# Minibinder changes against a RimJ/RimL family N-acetyltransferase

The target was a RimJ/RimL family protein N-acetyltransferase from Paracoccaceae.

Target sequence: MNRLTLDIPVVETERLVLRGARESDFEAYLAFDASERSRWVGGPNDRWTSWRKFLSTLGHWALHGYGLWTVELKASGAVAGRVGFNNHDGWLEPEIGWSIFDGFEGLGIAREAAEAALAYGARHFGIDGPISYIHPDNTRSAALAERLGARREREVEFFDAPCVVWRHPRRAEAAA

Starting binder sequence: MNFGLTEAEQEELKRIIRRLKRRFGAERFREYLRAVANSHGRARQERLRRELGLSEDEFALLASMAPILVRFH

A model of the two together, with the target as the first chain:
């Protein structure tokens, strides 16, 4: 049986390491996925569903060459969240998403991680000016999208559910 | 954006969702949708199908999309 090796890039910021998920990260992912805070990313989930979603993050990297990073704090090694790109079956273009785990909110970690992911994606994945799908009631994610410089582009429906498409600025626009 | 569904299946799924929302309201519909997305094993799925008043084909269609639908409902 052959074991696959994924070449997931590591991105460092002032406080953070964005890296590929490890099996030891799962309990932190599960704690978030089982909580009500995961509502806007398909939760709450039971352990079995969370495990399948966790494994799928690696599959996304393997098939697309981009995906979700685990957000690790340099100072403590703590797993603080996940950030990155999704292009699920049925999507027309890549989106960027983020989840910050309990105990790490309000510290600017989501913004720091998302800025780094956006810059890396534009330079290395050809993902320049991606979108985020954000439910109109998900005000925290909308506020972060706005702080990242994204703007409301249009409204869509996913099977009778409202969603706002936010457009992140291209690298040249962000630098200006 | 078709999610691997035909046009007829997409329209049928929308009809199922609207029917369930009318019957249970938006909040209880969301609870059921979450339960469907997290259901494992035939017995649990059959109980959910019966509670929702869905045919086998209707439940199969809803269940196939539940993991993505819970993100947006």
């Amino acid at each position: 049986m052959n074991r696959l090796t994924l070449d997931i890039p590591v991105v460092e910021t002032e406080r953070l390491v964005l890296r590929g998920a490890r099996e030891s990260d799962f309990e932190a992912y599960l704690a978030f996925d089982a909580s009500e805070r995961s509502r806007w990313v398909g939760g709450p989930n039971d352990r079995w569903t969370s495990w399948r979603k966790f494994l799928s993050t690696l599959g996304h990297w393997a098939l697309h060459g981009y995906g979700l990073w685990t957000v690790e704090l340099k100072a403590s090694g703590a797993v603080a969240g996940r950030v990155g790109f999704n292009n699920h079956d049925g999507w027309l273009e890549p989106e960027i998403g983020w989840s910050i785990f309990d105990g790490f909110e309000g510290l600017g970690i989501a913004r720091e991680a998302a800025e780094a992911a956006l810059a890396y994606g534009a330079r290395h994945f050809g993902i320049d000016g991606p979108i985020s799908y954000i439910h109109p009631d998900n005000t925290r994610s909308a506020a972060l999208a706005e702080r990242l410089g994204a703007r409301r582009e249009r409204e869509v429906e996913f099977f009778d559910a409202p969603c706002v498409v936010w457009r992140h600025p291209r690298r040249a626009e962000a630098a200006a | 954006m078709n999610f691997g569904l035909t046009e007829a299946e997409q329209e049928e799924l929308k009809r199922i969702i609207r029917r369930l929302k009318r019957r249970f309201g938006a909040e209880r519909f969301r609870e059921y949708l979450r339960a469907v997305a997290n259901s494992h094993g035939r017995a649990r799925q059959e109980r959910l199908r019966r509670e929702l008043g869905l045919s086998e084909d209707e439940f199969a269609l809803l269940a196939s999309m539940a993991p993505i639908l819970v993100r947006f409902h």

All structures and binding effects here were model predictions, and experiments might show something different.

## The chain ends and the central helices

Computationally, the binder carrying N2G bound comparably to the parent sequence, meaning the best design so far, which at this point was the starting binder. Position 2 lay in the binder's N-terminal loop and made no lasting contact with the target as either asparagine or glycine, so removing the side chain probably cost little. Binder N38 picked up a contact with target N45, but the change was not kept.

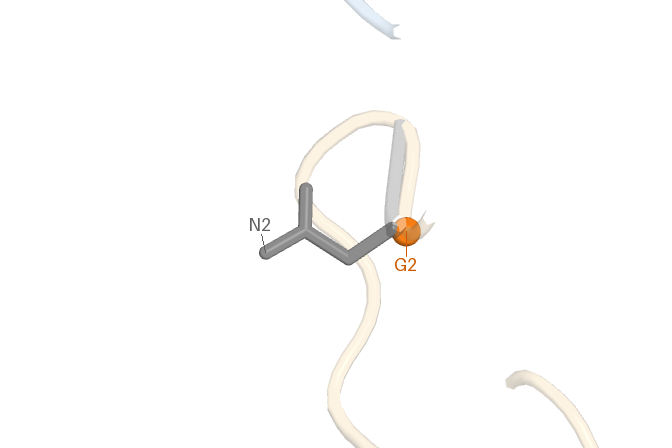
N2G, with no target residue near enough to draw; close-ups show the old side chain in gray, the new one in orange and target residues in blue. Here and below, any dashes link polar atoms that lie close in one sampled model; the discussion ignores those that don't recur across predictions.

Here A37M, R47A and H73Y together raised predicted binding. In helix 2, A37 had only grazed target T49, and the longer methionine rested against it. Position 47 in helix 3 had no stable contact before or after. At the C-terminus, the tyrosine kept the histidine's hydrogen bond to the backbone of target F159 and its contact with A161, added a bond to the A161 backbone, and lost contact with D160.

Elsewhere, binder R34 gained hydrogen bonds to the backbone of target R39 and G43, while binder I17 lost touch with target F159 and binder K21 lost its bonds to target D160. No single change could be credited, and all three went into the new parent sequence.

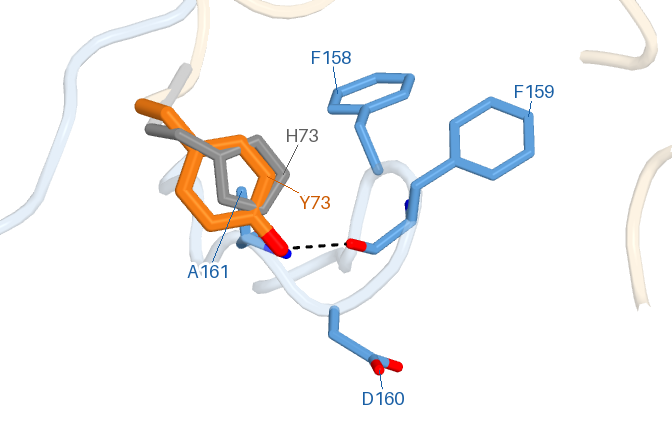
H73Y beside target F158, F159, D160 and A161.

## Helices 1 and 2 and the neighboring loops

When introduced into this binder, Q10R had essentially no predicted effect on binding to the target. Both glutamine and arginine lay against target F159 from helix 1. The methylene groups of either side chain can cover part of an aromatic ring, and the added charge found no partner, which may explain the tie. Q10 stayed.

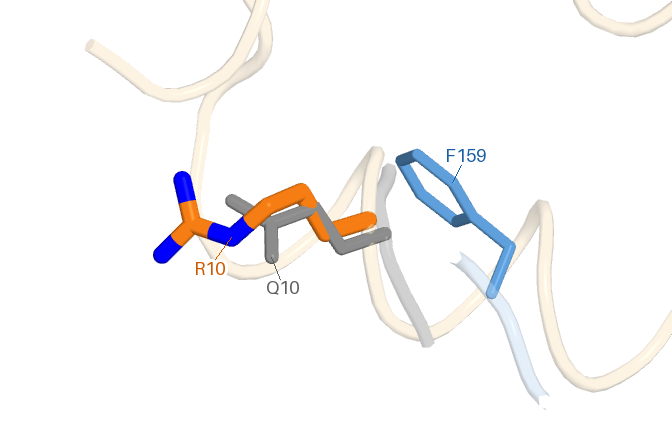
Q10R next to target F159.

Honestly, the R34K mutant looked like a step backward in predicted binding. From helix 2, the arginine had hydrogen-bonded to the backbone of target R39 and G43 and leaned on G43 and P44. Lysine kept only the P44 contact, and a new hydrogen bond from binder H40 to target W48 did not make up the difference. Since the charge was unchanged, the site probably depended on arginine's longer reach and its broad guanidinium group, which can donate to several backbone carbonyls at once. R34 was retained.

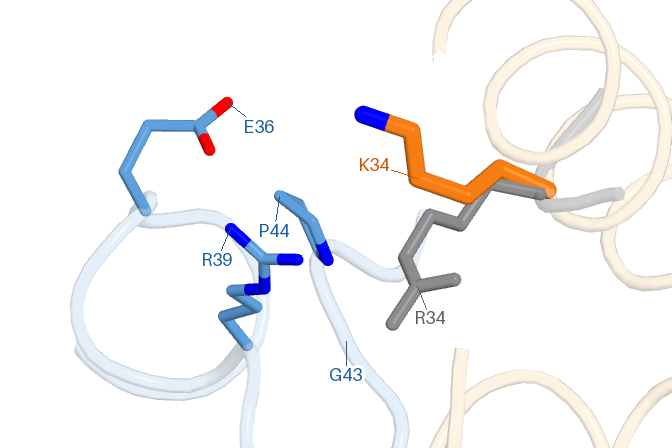
R34K among target E36, R39, G43 and P44.

Computationally, the L13A mutant bound about as well as the parent sequence. Even alanine still touched target F159 from this helix 1 position, suggesting that leucine's full bulk was not needed there. With no gain, the change was dropped.

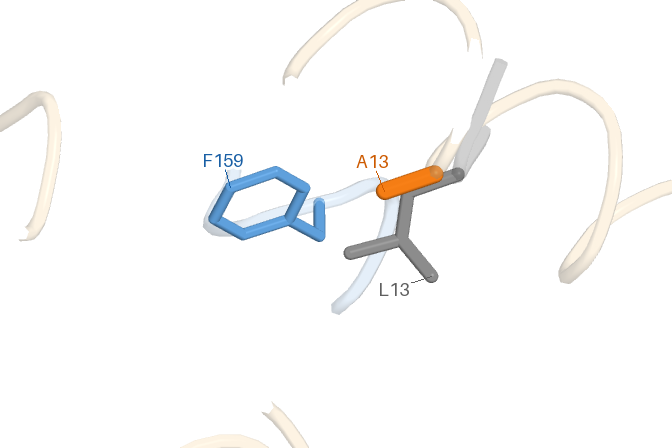
L13A next to target F159.

Here the combination of L5F, L13V and H40I lowered predicted binding. In the N-terminal loop, phenylalanine lost the contact that L5 had made with target F159, whereas valine at 13 still reached that ring. In the loop after helix 2, isoleucine stayed against target W48 but could not replace the histidine's hydrogen bond to target D46.

Binder N38 and Y73 also lost backbone hydrogen bonds to target P44 and A161, respectively, and binder F72 left target Y133, although some new contacts formed around target F159 and D160. Because position 13 had tolerated alanine, L5F and H40I seemed the likelier causes, but neither was tested alone. None of the three was kept.

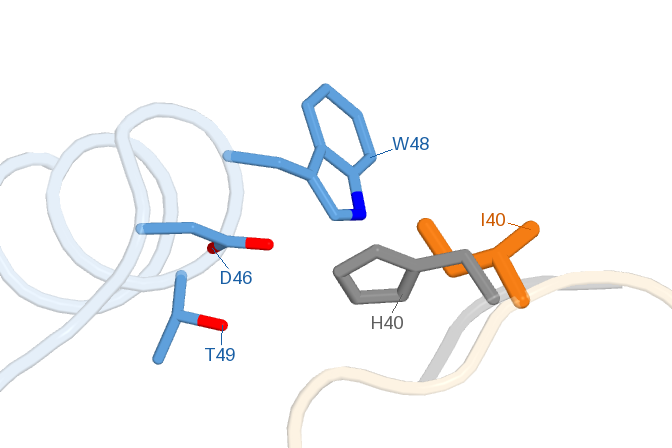
H40I with target D46, W48 and T49.

## The patch around target W91 and F158

When introduced together, M1I, F3R and I68W left predicted binding about where it was. Isoleucine at the N-terminus kept the methionine's contacts with target G90 and F158 but lost W91 and L92. F3 had nestled against target G90, W91, F158 and F159, whereas arginine only brushed D89, and binder L5 also came away from F159.

In helix 4, position 68 went from no stable contact to a tryptophan that lay against target F158 and hydrogen-bonded to the D89 backbone. Binder I17 and L69 also gained contacts with target F159 and F158, respectively. These gains may have offset the losses at the N-terminus, so the tie did not show that F3 was dispensable. The parent sequence stayed the same.

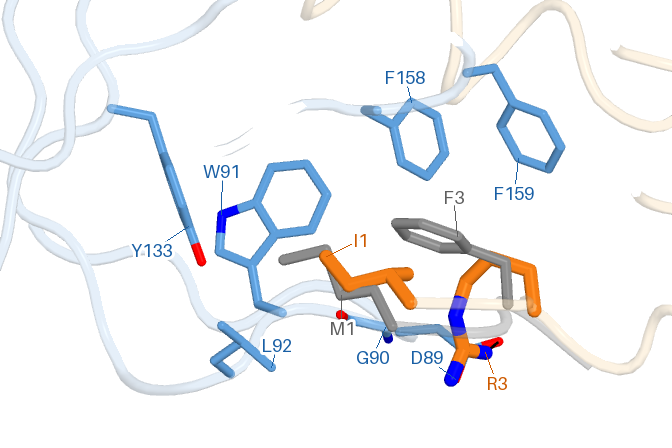
M1I and F3R near target D89, G90, W91, L92, Y133, F158 and F159.

## Helices 3 and 4

Honestly, the Q45R mutant looked like a wash in the predictions. Neither side chain at this helix 3 position held a contact with the target, so the new charge apparently had nothing to act on. It was not carried forward.

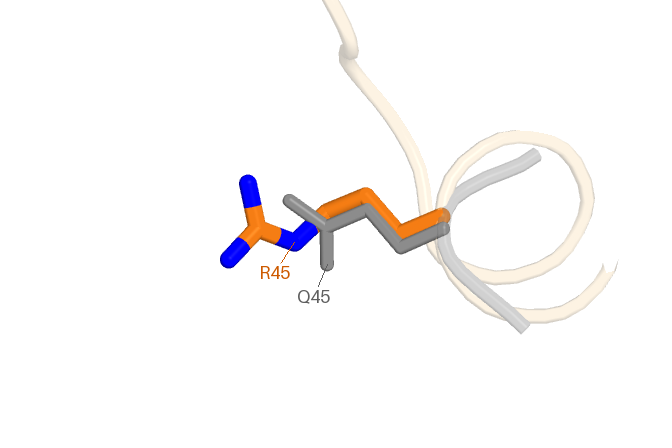
Q45R, with no target residue close enough to be drawn.

Computationally, the binder carrying V70A bound more favorably than the parent sequence. Both residues sat against target G42, so the contacts alone did not explain the gain. A small side chain may have fitted more easily against the bare backbone of a glycine, and alanine also suits a helix better than the β-branched valine does. V70A joined the parent sequence.

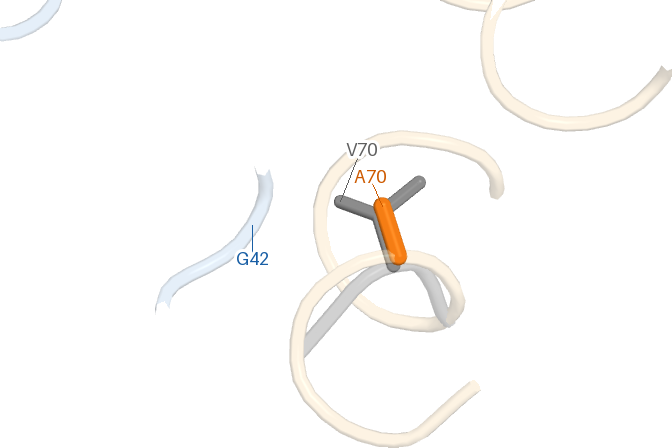
V70A facing target G42.

## Around target F158, F159 and D160

Here K14Y raised predicted binding. The lysine in helix 1 had touched only target F159, while tyrosine lay against both F159 and D160. Its flat ring probably covered this loop better than a flexible chain could.

The surrounding contacts shifted too. Binder F3, I17 and I68 gained contacts with target D89, F159 and W91, respectively, while binder F3 and M65 left F159 and binder Y73 lost its bond to the A161 backbone. K14Y was carried forward.

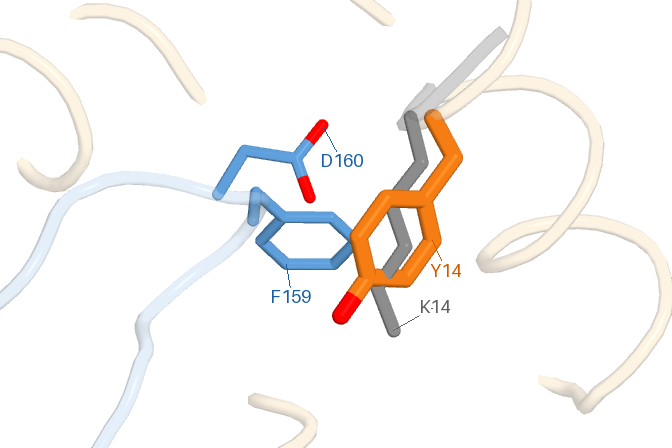
K14Y beside target F159 and D160.

When introduced into this binder, M1T, Y14A and Y73D severely impaired predicted binding to the target. M1 had reached target L92, Y133 and F158, but the short, polar threonine only grazed G90. Alanine at 14 lost D160 and scarcely reached F159. Aspartate at 73 kept the A161 contact but lost both the contact with F159 and the hydrogen bond to its backbone, and it brought a negative charge near target D160.

Binder F3 and I68 also lost target D89 and W91, respectively. Stripping three large side chains from a largely nonpolar surface plausibly caused the drop, though their shares could not be separated. The changes were discarded.

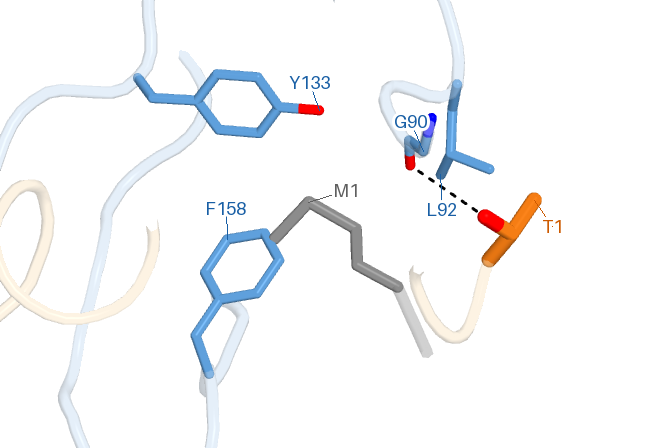
M1T with target G90, L92, Y133 and F158.

Honestly, the L69N mutant looked like a large step backward in predicted binding. From helix 4, leucine had rested against both target F158 and F159. The mutant could not be placed on the target with confidence, so its contacts were unknown. A polar amide would be a poor partner for those rings, and asparagine may also have weakened the helix. L69 was retained.

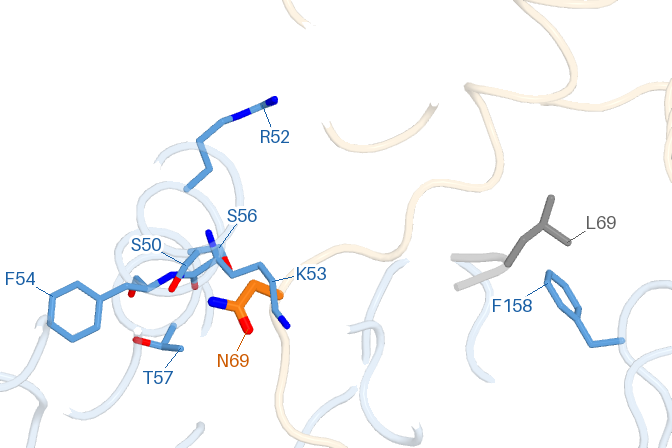
L69N, laid onto the earlier design's pose, with target F158 and nearby residues including K53, F54 and T57.

Computationally, the binder carrying L13D bound far less favorably than the parent sequence. Aspartate still touched target F159, though binder Q10 no longer did. Binder K21 regained its salt bridge to target D160 and binder M65 returned to F159, without rescuing the mutant. Alanine had been tolerated at 13 in an earlier parent sequence, so lost bulk was an unlikely explanation. More probably, a carboxylate was costly to shield from water beside the ring, or it destabilized helix 1. L13 stayed.

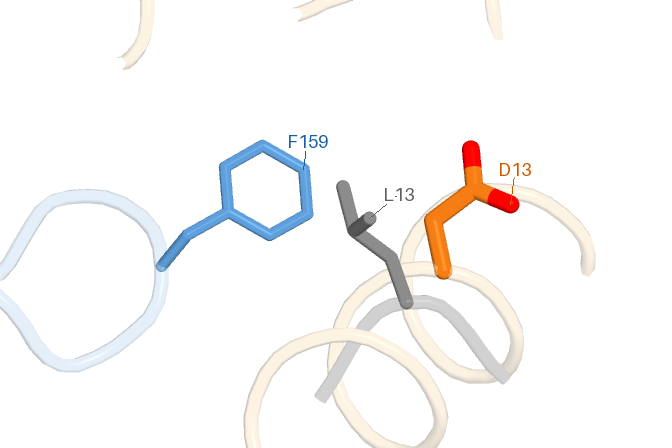
L13D next to target F159.

Here F3I, Y14D and Y73R together sharply lowered predicted binding. Isoleucine at 3 touched target F158 and F159 but gave up the phenylalanine's contacts with D89, G90 and W91. Aspartate at 14 made only glancing contact with target F159 and the like-charged D160. Arginine at 73 kept the hydrogen bond to the F159 backbone and the A161 contact, and its own backbone bonded to target R39, but it no longer rested against F159.

Binder K21 again bonded to target D160. The new polar contacts apparently could not compensate for replacing three aromatic side chains, although no one change could be blamed. None was kept.

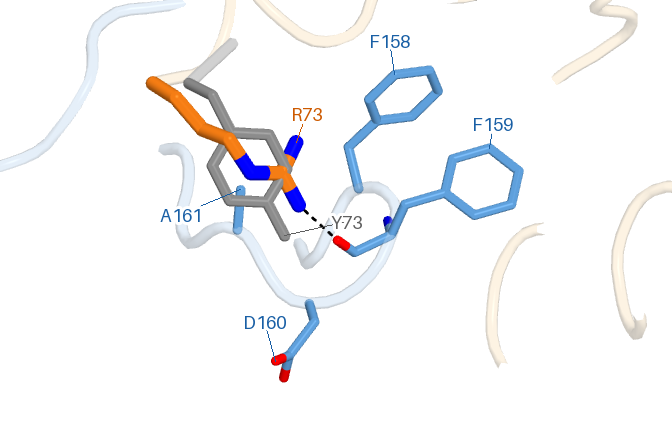
Y73R beside target F158, F159, D160 and A161.

## The polar contacts at target D46 and E95

When introduced into this binder, H40R, M65I and R71M greatly impaired predicted binding to the target. Arginine at 40 traded the histidine's hydrogen bonds to target D46 and W48 for a salt bridge to D46 and a hydrogen bond to T49, while staying against W48. In helix 4, M65 had only skimmed target F158 and F159, and isoleucine made no stable contact. Methionine at 71 still touched target W91 but lost V41 and the arginine's salt bridge to E95.

Binder I68 also left target W91 and F158, and binder F3 left D89. Depriving E95 of its charged partner was a plausible cause, but R71M was not tested alone. These changes were dropped.

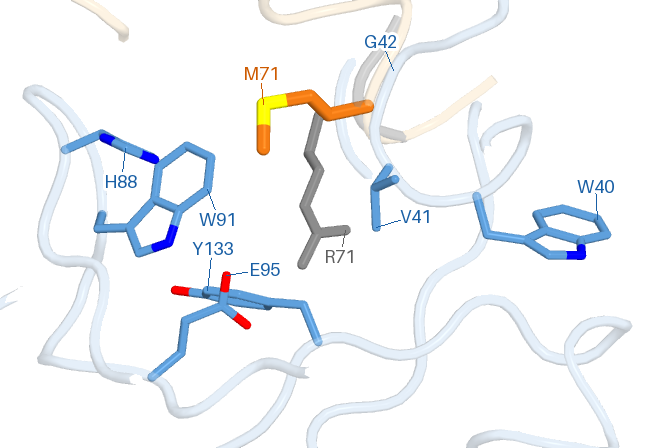
R71M among target residues including V41, W91, E95 and Y133.

## The resulting binder

The best design overall was the parent sequence established by K14Y, which also carried A37M, R47A, V70A and H73Y. It was predicted to bind far better than the starting binder, with a confidently modelled interface.

Final binder sequence: MNFGLTEAEQEELYRIIRRLKRRFGAERFREYLRAVMNSHGRARQEALRRELGLSEDEFALLASMAPILARFY

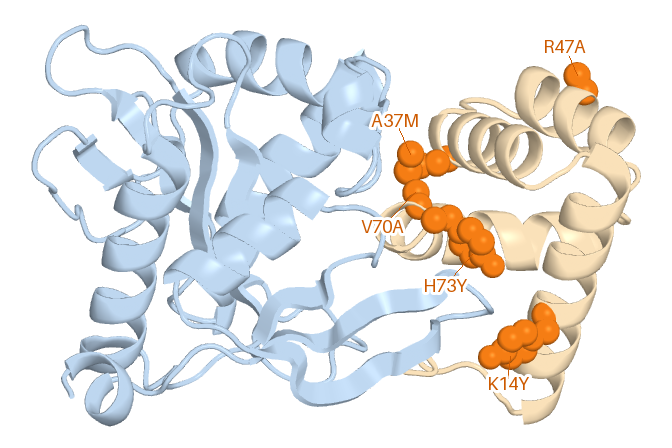
The whole final complex, with the target in pale blue, the binder in pale orange and side chains that differ from the start as orange spheres.

## What the predictions favored

The predictions favored nonpolar and aromatic cover over target W91, Y133, F158 and F159. Binder M1, F3, I68, L69 and F72 lined this patch, while L5, Q10, L13, Y14, I17 and Y73 surrounded F159. Single changes supported leucine at 69, tyrosine at 14, an uncharged nonpolar residue at 13, and a small alanine at 70 opposite target G42. The support for M1, F3 and Y73 came only from combined changes.

Among the binder's polar residues, arginine at 34 was preferred over lysine for bonding to the backbone of target R39 and G43. The final model also paired binder R71 with target E95, binder R18 with target D160, and binder N38 and H40 with the target's D46, W48 and T49 region, though none of these was changed alone. Binder positions 2, 10 and 45 tolerated the changes tried.

The predictions argued against aspartate or asparagine facing the target's F158 and F159 rings, against replacing several large hydrophobic side chains at once, and, less directly, against removing the binder's polar partners for target D46 and E95.